Our target is a protein from Rhodobacterales bacteria that contains a TnsA endonuclease N-terminal domain, and the sequence here may cover just one domain of it. The binding site is a largely hydrophobic patch of helices and strands, bordered by polar and charged residues.

The target sequence is MKMDRKSHPVARNVQKRGQLKKAHYTSAGGAHLMQLESRLEASGAIAMGLDPRVRSLRSQPMTFDLATGRNYHSVDALQQAERLYGFRAVKYTPDFEVHLGNSKVLVEVKHRELITLNPKILSYPEILARYGYRLIIIDDLLLGENYVQNYGS

We start from a 68-residue minibinder: SKTTLERLEEAERKFGRVVAEIVFALVEAMDGNESLSREEVRKFRRELRESMREVMRSLRAYEREQRQ

The two are predicted to dock like this:
């Protein structure tokens, strides 16, 4: 019973491979989860885009190399740079960018099961903050005392 | 009288409004060097979970109807 993700090397390898290859999303259950996340993301974008306080909203606004803080207009542009200059990026594309008053904020809407498959995303708000960007992750696991501590100390 | 698609779309709009509310509250707090209150965080967490569950249930109901 305690042969879950933290006790068996093969189980840990399968979890990592699933995140990297997205193999867990090709089954009927995985396709449903991806469809759900797409609908949740779109719902957030529509609601914010319709709010008169929002000056602009862009979906998938840029792709970061989290190792350097450099951003590119798309994941394809970053991949082209990797090939041309011979480096390997730690890539991240936020769901959308929202311009509110004089502030821009990056937003990620994420279902908790997809966070479990890629737990490194929980460190991205802090990483991007060091590069001068605000990232808000909207999920039912992080809207607790961690958000209060991270944003208001 | 509402169709399953209409119920799904209504659930999605509710979720979207909760997301928007949370983003706006967090941006306002960050701009003021403040934090959300514990009550606000608990309220937002509950609303996010409830609205997300409603989207899930509505999506399943819509999908079930499409297979008939």
């Amino acid at each position: 019973m305690k042969m879950d993700r933290k006790s068996h090397p093969v189980a840990r390898n399968v979890q990592k491979r699933g995140q990297l290859k997205k193999a867990h999303y090709t089954s009927a259950g995985g396709a449903h989860l991806m469809q759900l996340e797409s609908r949740l993301e779109a719902s957030g974008a529509i609601a914010m885009g319709l709010d008169p306080r929002v000056r602009s909203l862009r979906s998938q606004p840029m792709t970061f190399d989290l190792a350097t803080g450099r951003n590119y207009h798309s994941v394809d542009a970053l991949q082209q740079a990797e090939r041309l200059y011979g480096f390997r990026a730690v890539k991240y594309t936020p769901d959308f960018e929202v311009h509110l008053g004089n502030s821009k904020v990056l937003v990620e809407v994420k279902h908790r099961e997809l966070i479990t498959l890629n737990p490194k995303i929980l460190s991205y708000p802090e990483i991007l903050a060091r590069y001068g960007y605000r990232l808000i992750i909207i999920d039912d696991l992080l809207l607790g005392e961690n958000y209060v501590q991270n944003y208001g100390s | 009288s509402k169709t399953t698609l209409e119920r799904l779309e209504e659930a999605e709009r509710k979720f979207g409004r909760v997301v928007a509310e949370i983003v706006f509250a967090l941006v306002e707090a960050m701009d003021g060097n403040e934090s959300l209150s514990r009550e606000e965080v608990r309220k937002f967490r509950r609303e996010l979970r409830e609205s997300m569950r409603e989207v899930m249930r509505s999506l399943r109901a819509y999908e079930r109807e499409q297979r008939q």

The binder lays two helices across the site. The first covers target residues L40, M48, L100, V107 and I138, while the second runs from the target's loop around D140 to its helix bearing H32, L36 and R39. All structures and binding effects here are computed estimates, which experiments would have to confirm.

Each round makes substitutions in the binder and compares the result with the incumbent, the best design so far.

We begin with L26->A and F44->N. The leucine rests on target I136 and Y147, and the phenylalanine has no steady partner. Predicted affinity is about the same, so the starting design stays. The alanine still reaches I136, the asparagine grazes Y147, and binder I22 picks up Y147, which may offset the smaller side chain.

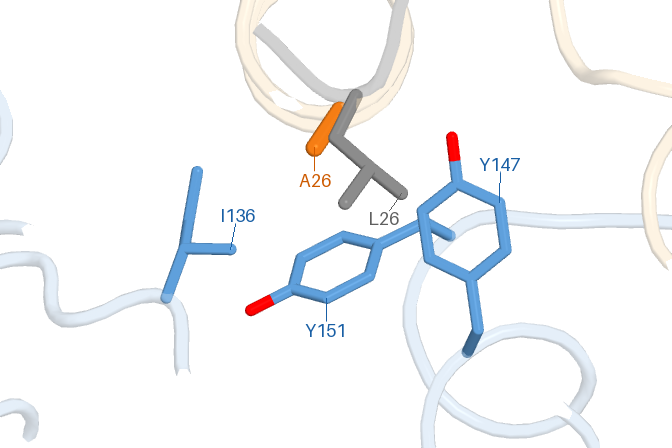
L26->A near target I136, Y147 and Y151, with the old side chain gray, the new one orange and target residues blue. Throughout, dashed lines are the polar contacts of just the one model drawn; the text counts only contacts that most of the models share.

Round two combines F24->V, D31->E and S35->R. The phenylalanine spreads over target M48, D51, R53, V54 and L100; the aspartate bonds to S103 and R134; the serine brushes V148. The modelled interface improves, and all three carry forward in a new incumbent. The valine keeps R53 and L100, and the arginine only skims S153. The glutamate gives up the R134 salt bridge but hydrogen-bonds to the backbone of target N102 and S103. Its extra reach may suit that loop, though we cannot divide the credit.

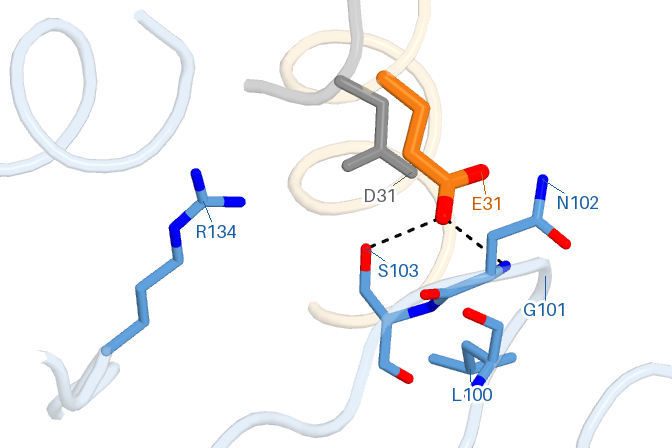
D31->E beside target G101, N102, S103 and R134.

Next come E12->D and R35->L. The glutamate forms a salt bridge with target R39, while the arginine has only that light touch on S153. The pair is predicted to diminish binding sharply. The pose shifts, with the aspartate bonding to target S43 and the leucine meeting V148. One carbon shorter, aspartate may be unable to hold R39 despite having the same charge.

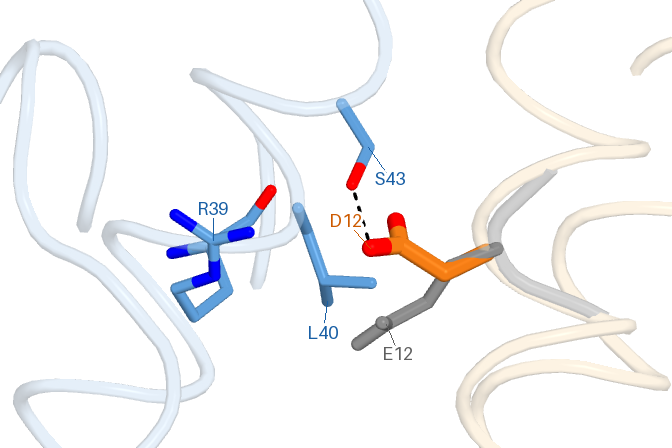
E12->D among target R39, L40 and S43, with the old binder laid onto the new pose.

Round four tries V23->R, E34->S and L59->F. The valine sits on target M48, V107 and I138, the glutamate has no regular contact, and the leucine nestles against H32, Q35, L36 and R39. Predicted affinity is far lower, and no reliable pose emerges. Burying a charge in the valine's greasy spot is a plausible cause, as is crowding by the new ring.

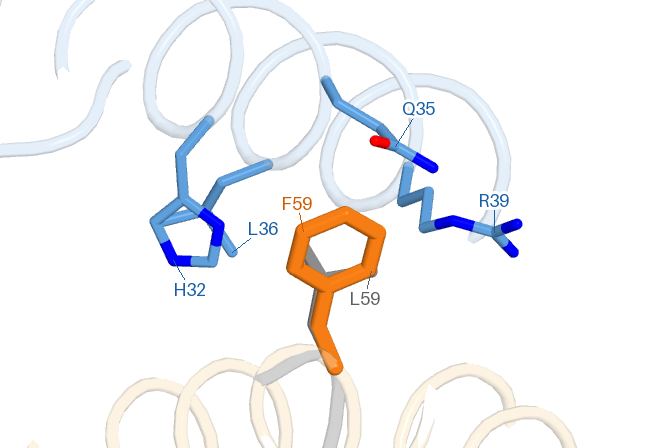
L59->F by target H32, Q35, L36 and R39, overlaid on the incumbent's pose.

Now take L26->N, R35->L and L48->E. The two leucines touch target I136 and I138 respectively, the second also D139, and the arginine skims S153. These are expected to hurt badly, leaving the binder without a clear placement. Both leucine sites turn polar, and the glutamate would probably face repulsion from target D139.

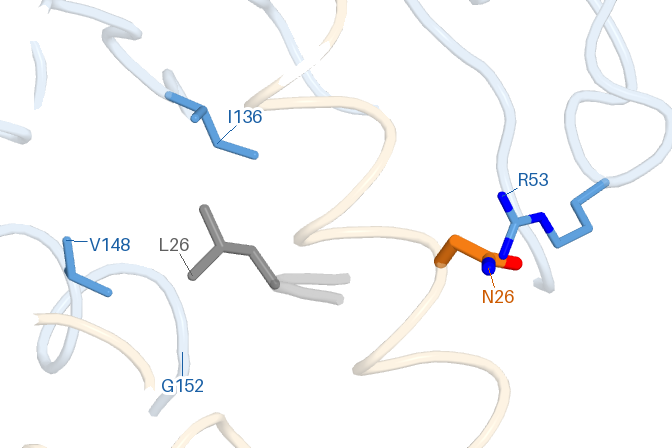
L26->N with target I136, V148 and G152, overlaid on the incumbent's pose.

Round six pairs R35->Y, at the fringe by target S153, with E63->T, whose glutamate hydrogen-bonds to target H32. The modelled interface deteriorates severely, and the pose becomes uncertain. Threonine may be too short to reach the histidine, but the known contacts hardly explain so large a loss.

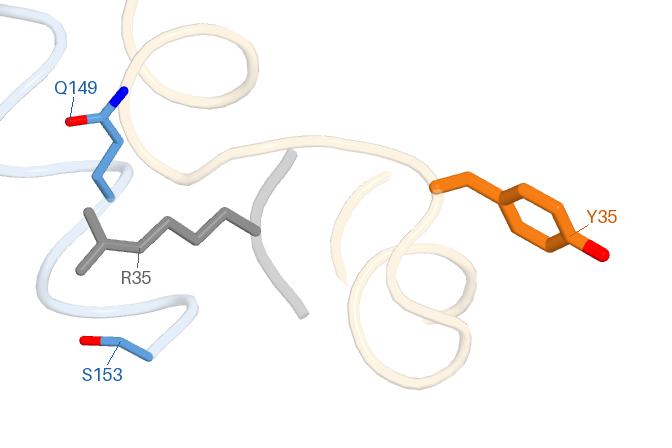
R35->Y near target Q149 and S153, overlaid on the incumbent's pose.

We turn to R49->F and L59->N. The arginine brushes target D140 and L141; the leucine lies along the target's H32 to R39 stretch. Predicted affinity falls a long way, with no dependable pose. Asparagine would be a poor replacement for the leucine's nonpolar surface, and a positive charge near D140 also disappears.

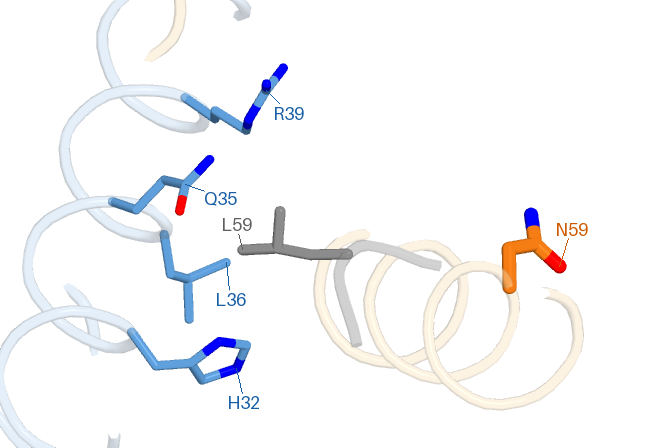
L59->N by target H32, Q35, L36 and R39, overlaid on the incumbent's pose.

Round eight brings R35->H, again by target S153, and M52->Y, where methionine touches target L40, D139 and D140. This is expected to hurt, and the incumbent stays. The histidine remains peripheral. The tyrosine keeps L40, reaches L36 and hydrogen-bonds to H111, but leaves both aspartates, and binder V55 loses target L36. A rigid ring may fit less well than flexible methionine.

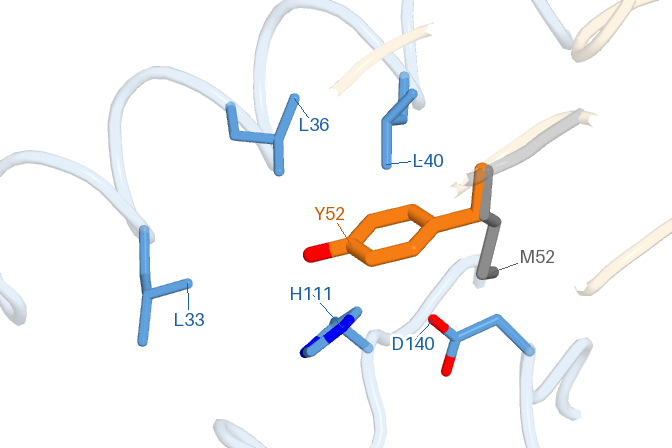
M52->Y among target L36, L40, H111 and D140, with the old binder laid onto the new pose.

Then we have I22->A and L36->Y. The isoleucine leans on target I138, and this binder leucine has no lasting contact. The combination is predicted to diminish binding. The alanine holds on to nothing and the tyrosine merely grazes target G152, so lost hydrophobic cover is a likely cost.

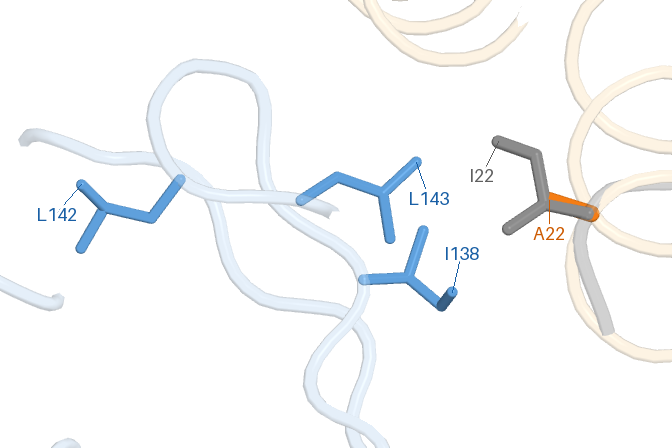
I22->A beside target I138, L142 and L143.

Round ten makes E21->Q and L48->Y. The glutamate pairs with target R53 but lies near the like-charged D51; the leucine touches I138 and D139. The modelled interface deteriorates. The glutamine finds no partner, while the tyrosine hydrogen-bonds to the backbone of target K110. The pose moves and binder V19 loses target G44 and I138, so the new bond perhaps comes at the expense of central packing.

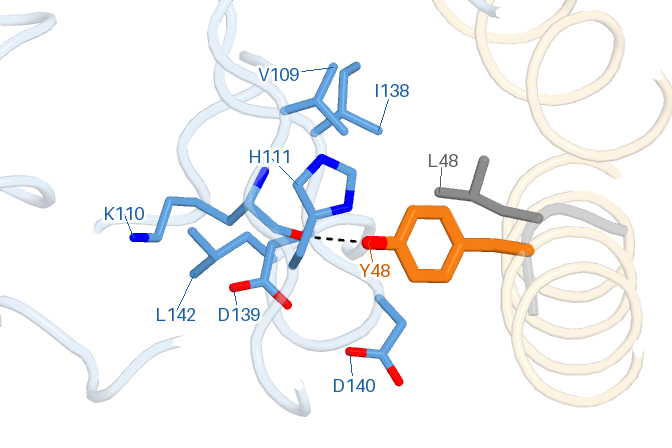
L48->Y among target K110, I138, D139 and D140.

Consider V24->E, A29->E and E63->A. The valine contacts target R53 and L100, the alanine has no stable partner, and the glutamate bonds to H32. Predicted affinity is much lower, and no convincing pose is found. The histidine's partner is gone, and a new acid would sit near target L100 and D51; either could matter.

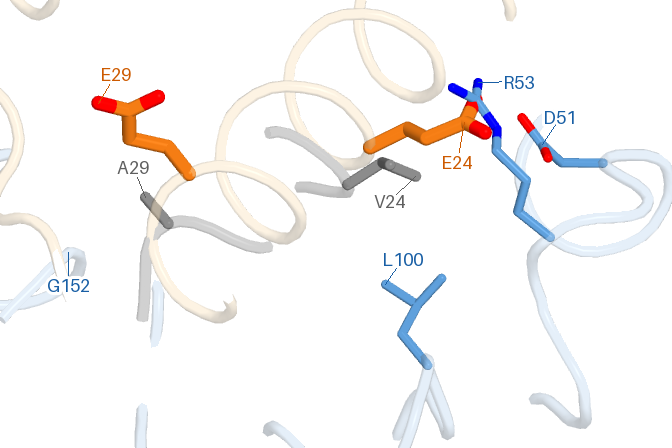
V24->E and A29->E with target D51, R53, L100 and G152, overlaid on the incumbent's pose.

Round twelve joins L48->Y and L59->N, replacing the leucines on target I138 and D139 and on the helix around target L36. Together they are expected to hurt greatly, and the binder has no settled position. The tyrosine allowed a pose in round ten, so suspicion falls on the asparagine.

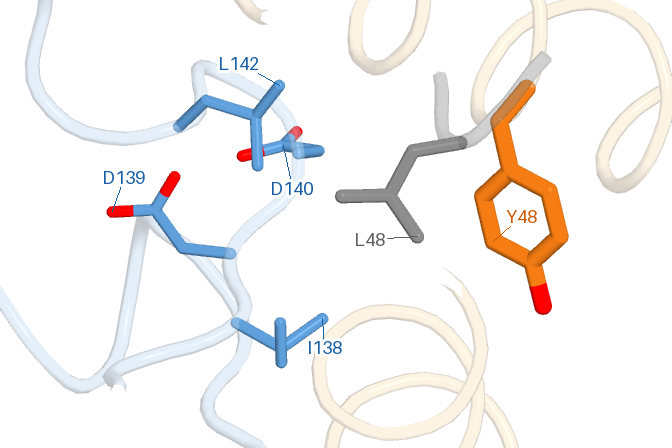
L48->Y near target I138, D139 and D140, overlaid on the incumbent's pose.

Next are F15->L, R45->Q and M56->R. The phenylalanine covers target L40 and V109, the arginine bonds to L141's backbone and touches G144, and the methionine meets L36 and H111. The modelled interface deteriorates heavily. The leucine keeps only L40, the glutamine loses the backbone bond, and the new arginine bonds to H111 but leaves L36. Several losses probably add up.

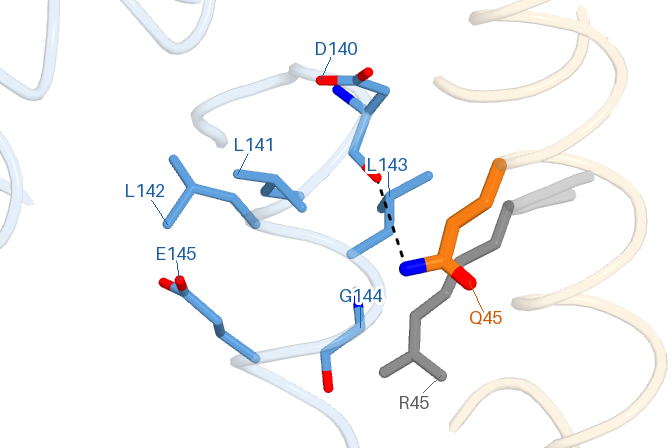
R45->Q beside target D140, L141, G144 and E145.

Round fourteen tests V23->K, at the valine on target M48, V107 and I138, with L59->I, at the leucine against target L36 and its neighbors. This is predicted to diminish binding drastically, and no trustworthy pose results. As with arginine earlier, a buried charge is the natural suspect, though isoleucine's different branching could contribute.

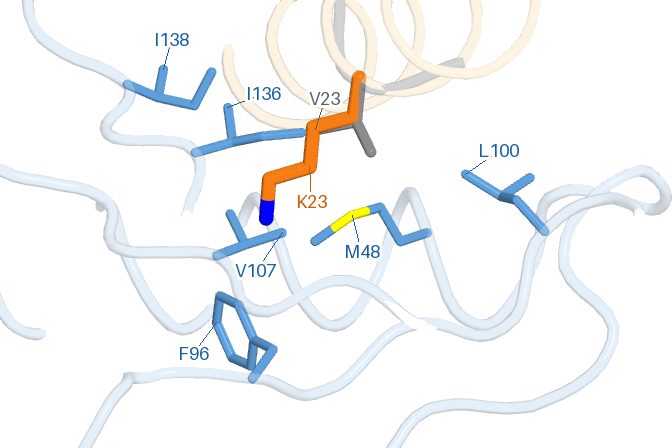
V23->K among target M48, V107 and I138, overlaid on the incumbent's pose.

Now come V27->T and M56->Y. The valine touches target L100 and V105, and the methionine L36 and H111. Predicted affinity is essentially unchanged, and neither substitution is kept. Threonine, shaped much like valine, retains L100, while the tyrosine moves over to target H32. Both positions seem to allow some latitude.

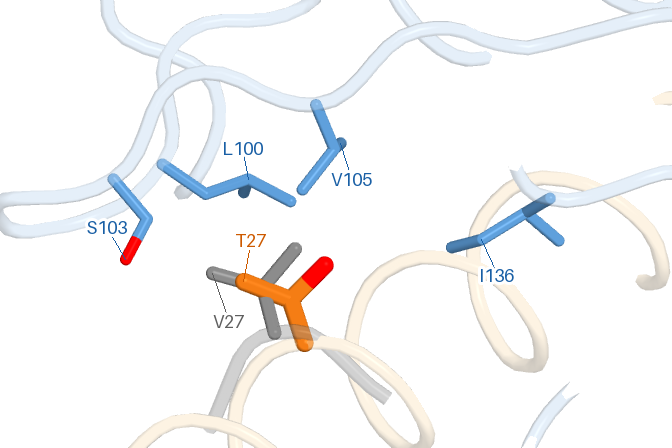
V27->T near target L100, S103 and V105.

Round sixteen applies V27->A and M30->G, to the same valine on target L100 and V105 and to the methionine on R134. The pair is expected to hurt. The alanine keeps only L100, the glycine scarcely meets R134, and the pose shifts. Packing thins out, and glycine may also loosen the helix.

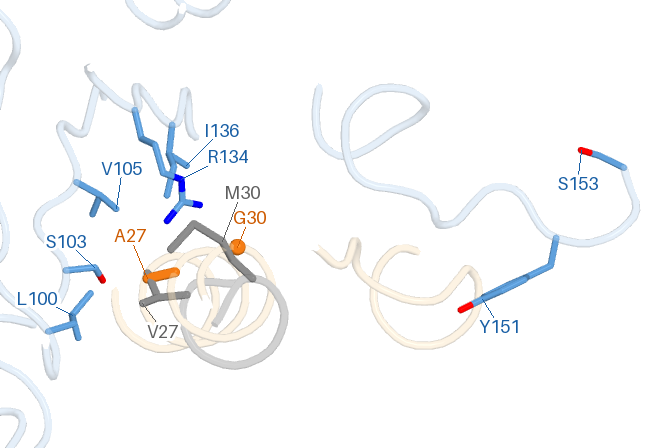
V27->A and M30->G with target L100, V105, R134 and I136.

We move to A20->F and R60->Y. The alanine fits against target A47 and M48, and the arginine rests on H32. Predicted affinity drops steeply. The tyrosine loses H32. The phenylalanine spreads over target M48, D51, R53, V54 and L100, but binder V19, V23 and V24 each give up a contact. The ring probably wedges its neighbors away.

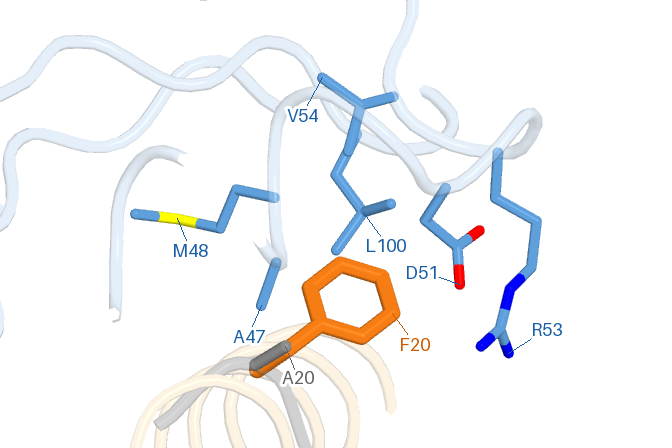
A20->F among target A47, M48, D51, R53 and L100.

Round eighteen combines M30->W, R45->F and R60->Q, whose original residues touch target R134, the L141 to G144 loop, and H32 respectively. The modelled interface is about as good as before, and the incumbent stands. The tryptophan adds target Y151, the phenylalanine lies on D140 and L141, and the glutamine lets go of H32. Gains and losses at these edges may cancel.

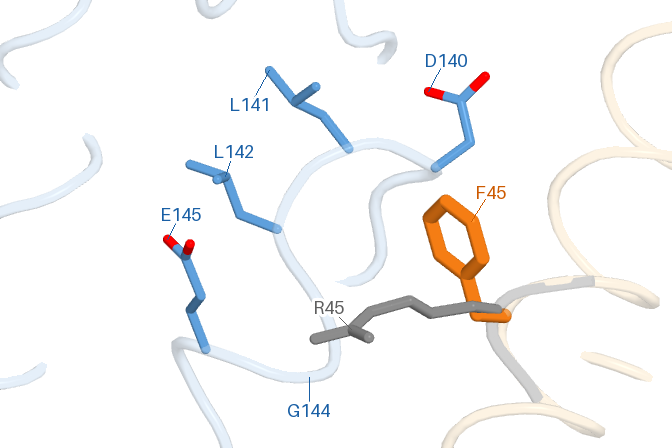
R45->F beside target D140, L141 and G144.

Round nineteen pairs A20->S with M56->D. The alanine sits on target A47 and M48, the methionine on L36 and H111. These are predicted to boost binding, and both are kept. The serine preserves the alanine's contacts and adds a hydrogen bond to target D51. The aspartate still touches L36 and hydrogen-bonds to H32. Each plausibly supplies a polar partner without crowding, though neither is tested alone.

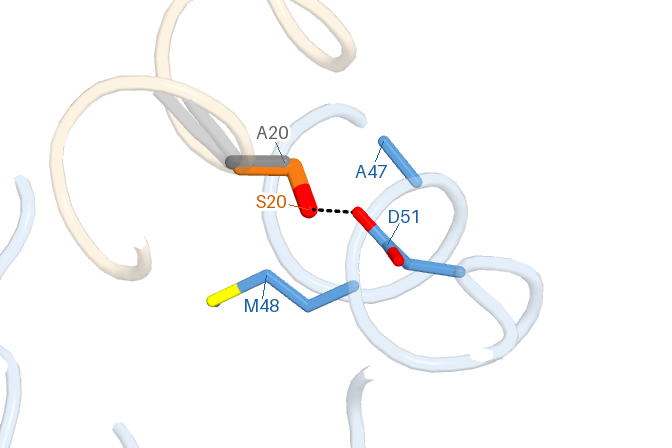
A20->S beside target A47, M48 and D51.

That design is the best overall, with a confidently modelled interface and a predicted affinity far higher than the start's. It carries A20->S, F24->V, D31->E, S35->R and M56->D.

Its sequence is SKTTLERLEEAERKFGRVVSEIVVALVEAMEGNERLSREEVRKFRRELRESMREVDRSLRAYEREQRQ

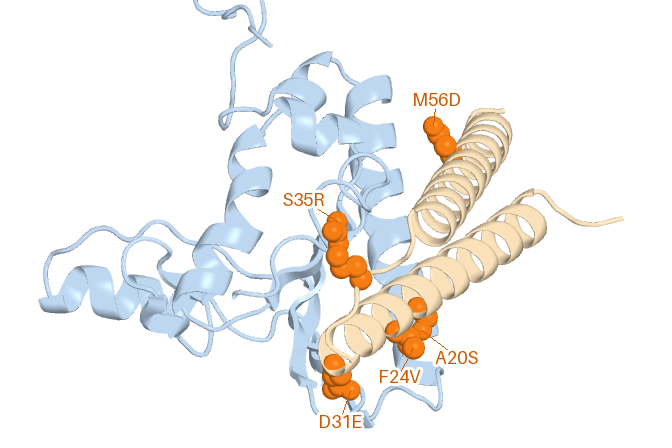
The final complex, with the target pale blue, the binder pale orange and side chains that differ from the start as orange spheres.

So what does this target want? Since substitutions always come in groups, lessons about single positions are inferences. The predictions favor a hydrophobic center: binder F15, V19, I22 and V23 over target L40, M48, V107, I138 and L143, supported by binder L48 and M52. They favor leucine at binder position 59, against target L36, since every variant that replaces it loses a reliable pose. Binder position 20 appears to need a small side chain, with serine able to reach target D51.

Around that center, the predictions favor polar residues of the right length: binder E12 for target R39, E21 for R53, E31 for the N102 and S103 backbone, and D56 and E63 for H32. Binder positions 30, 45 and 60 look more forgiving. They disfavor charges at binder positions 23 and 48, large rings at 20, 48 and 52, and shortening the glutamates at 12 and 63. Above all, they argue against gaining one new contact by disturbing the packing around it.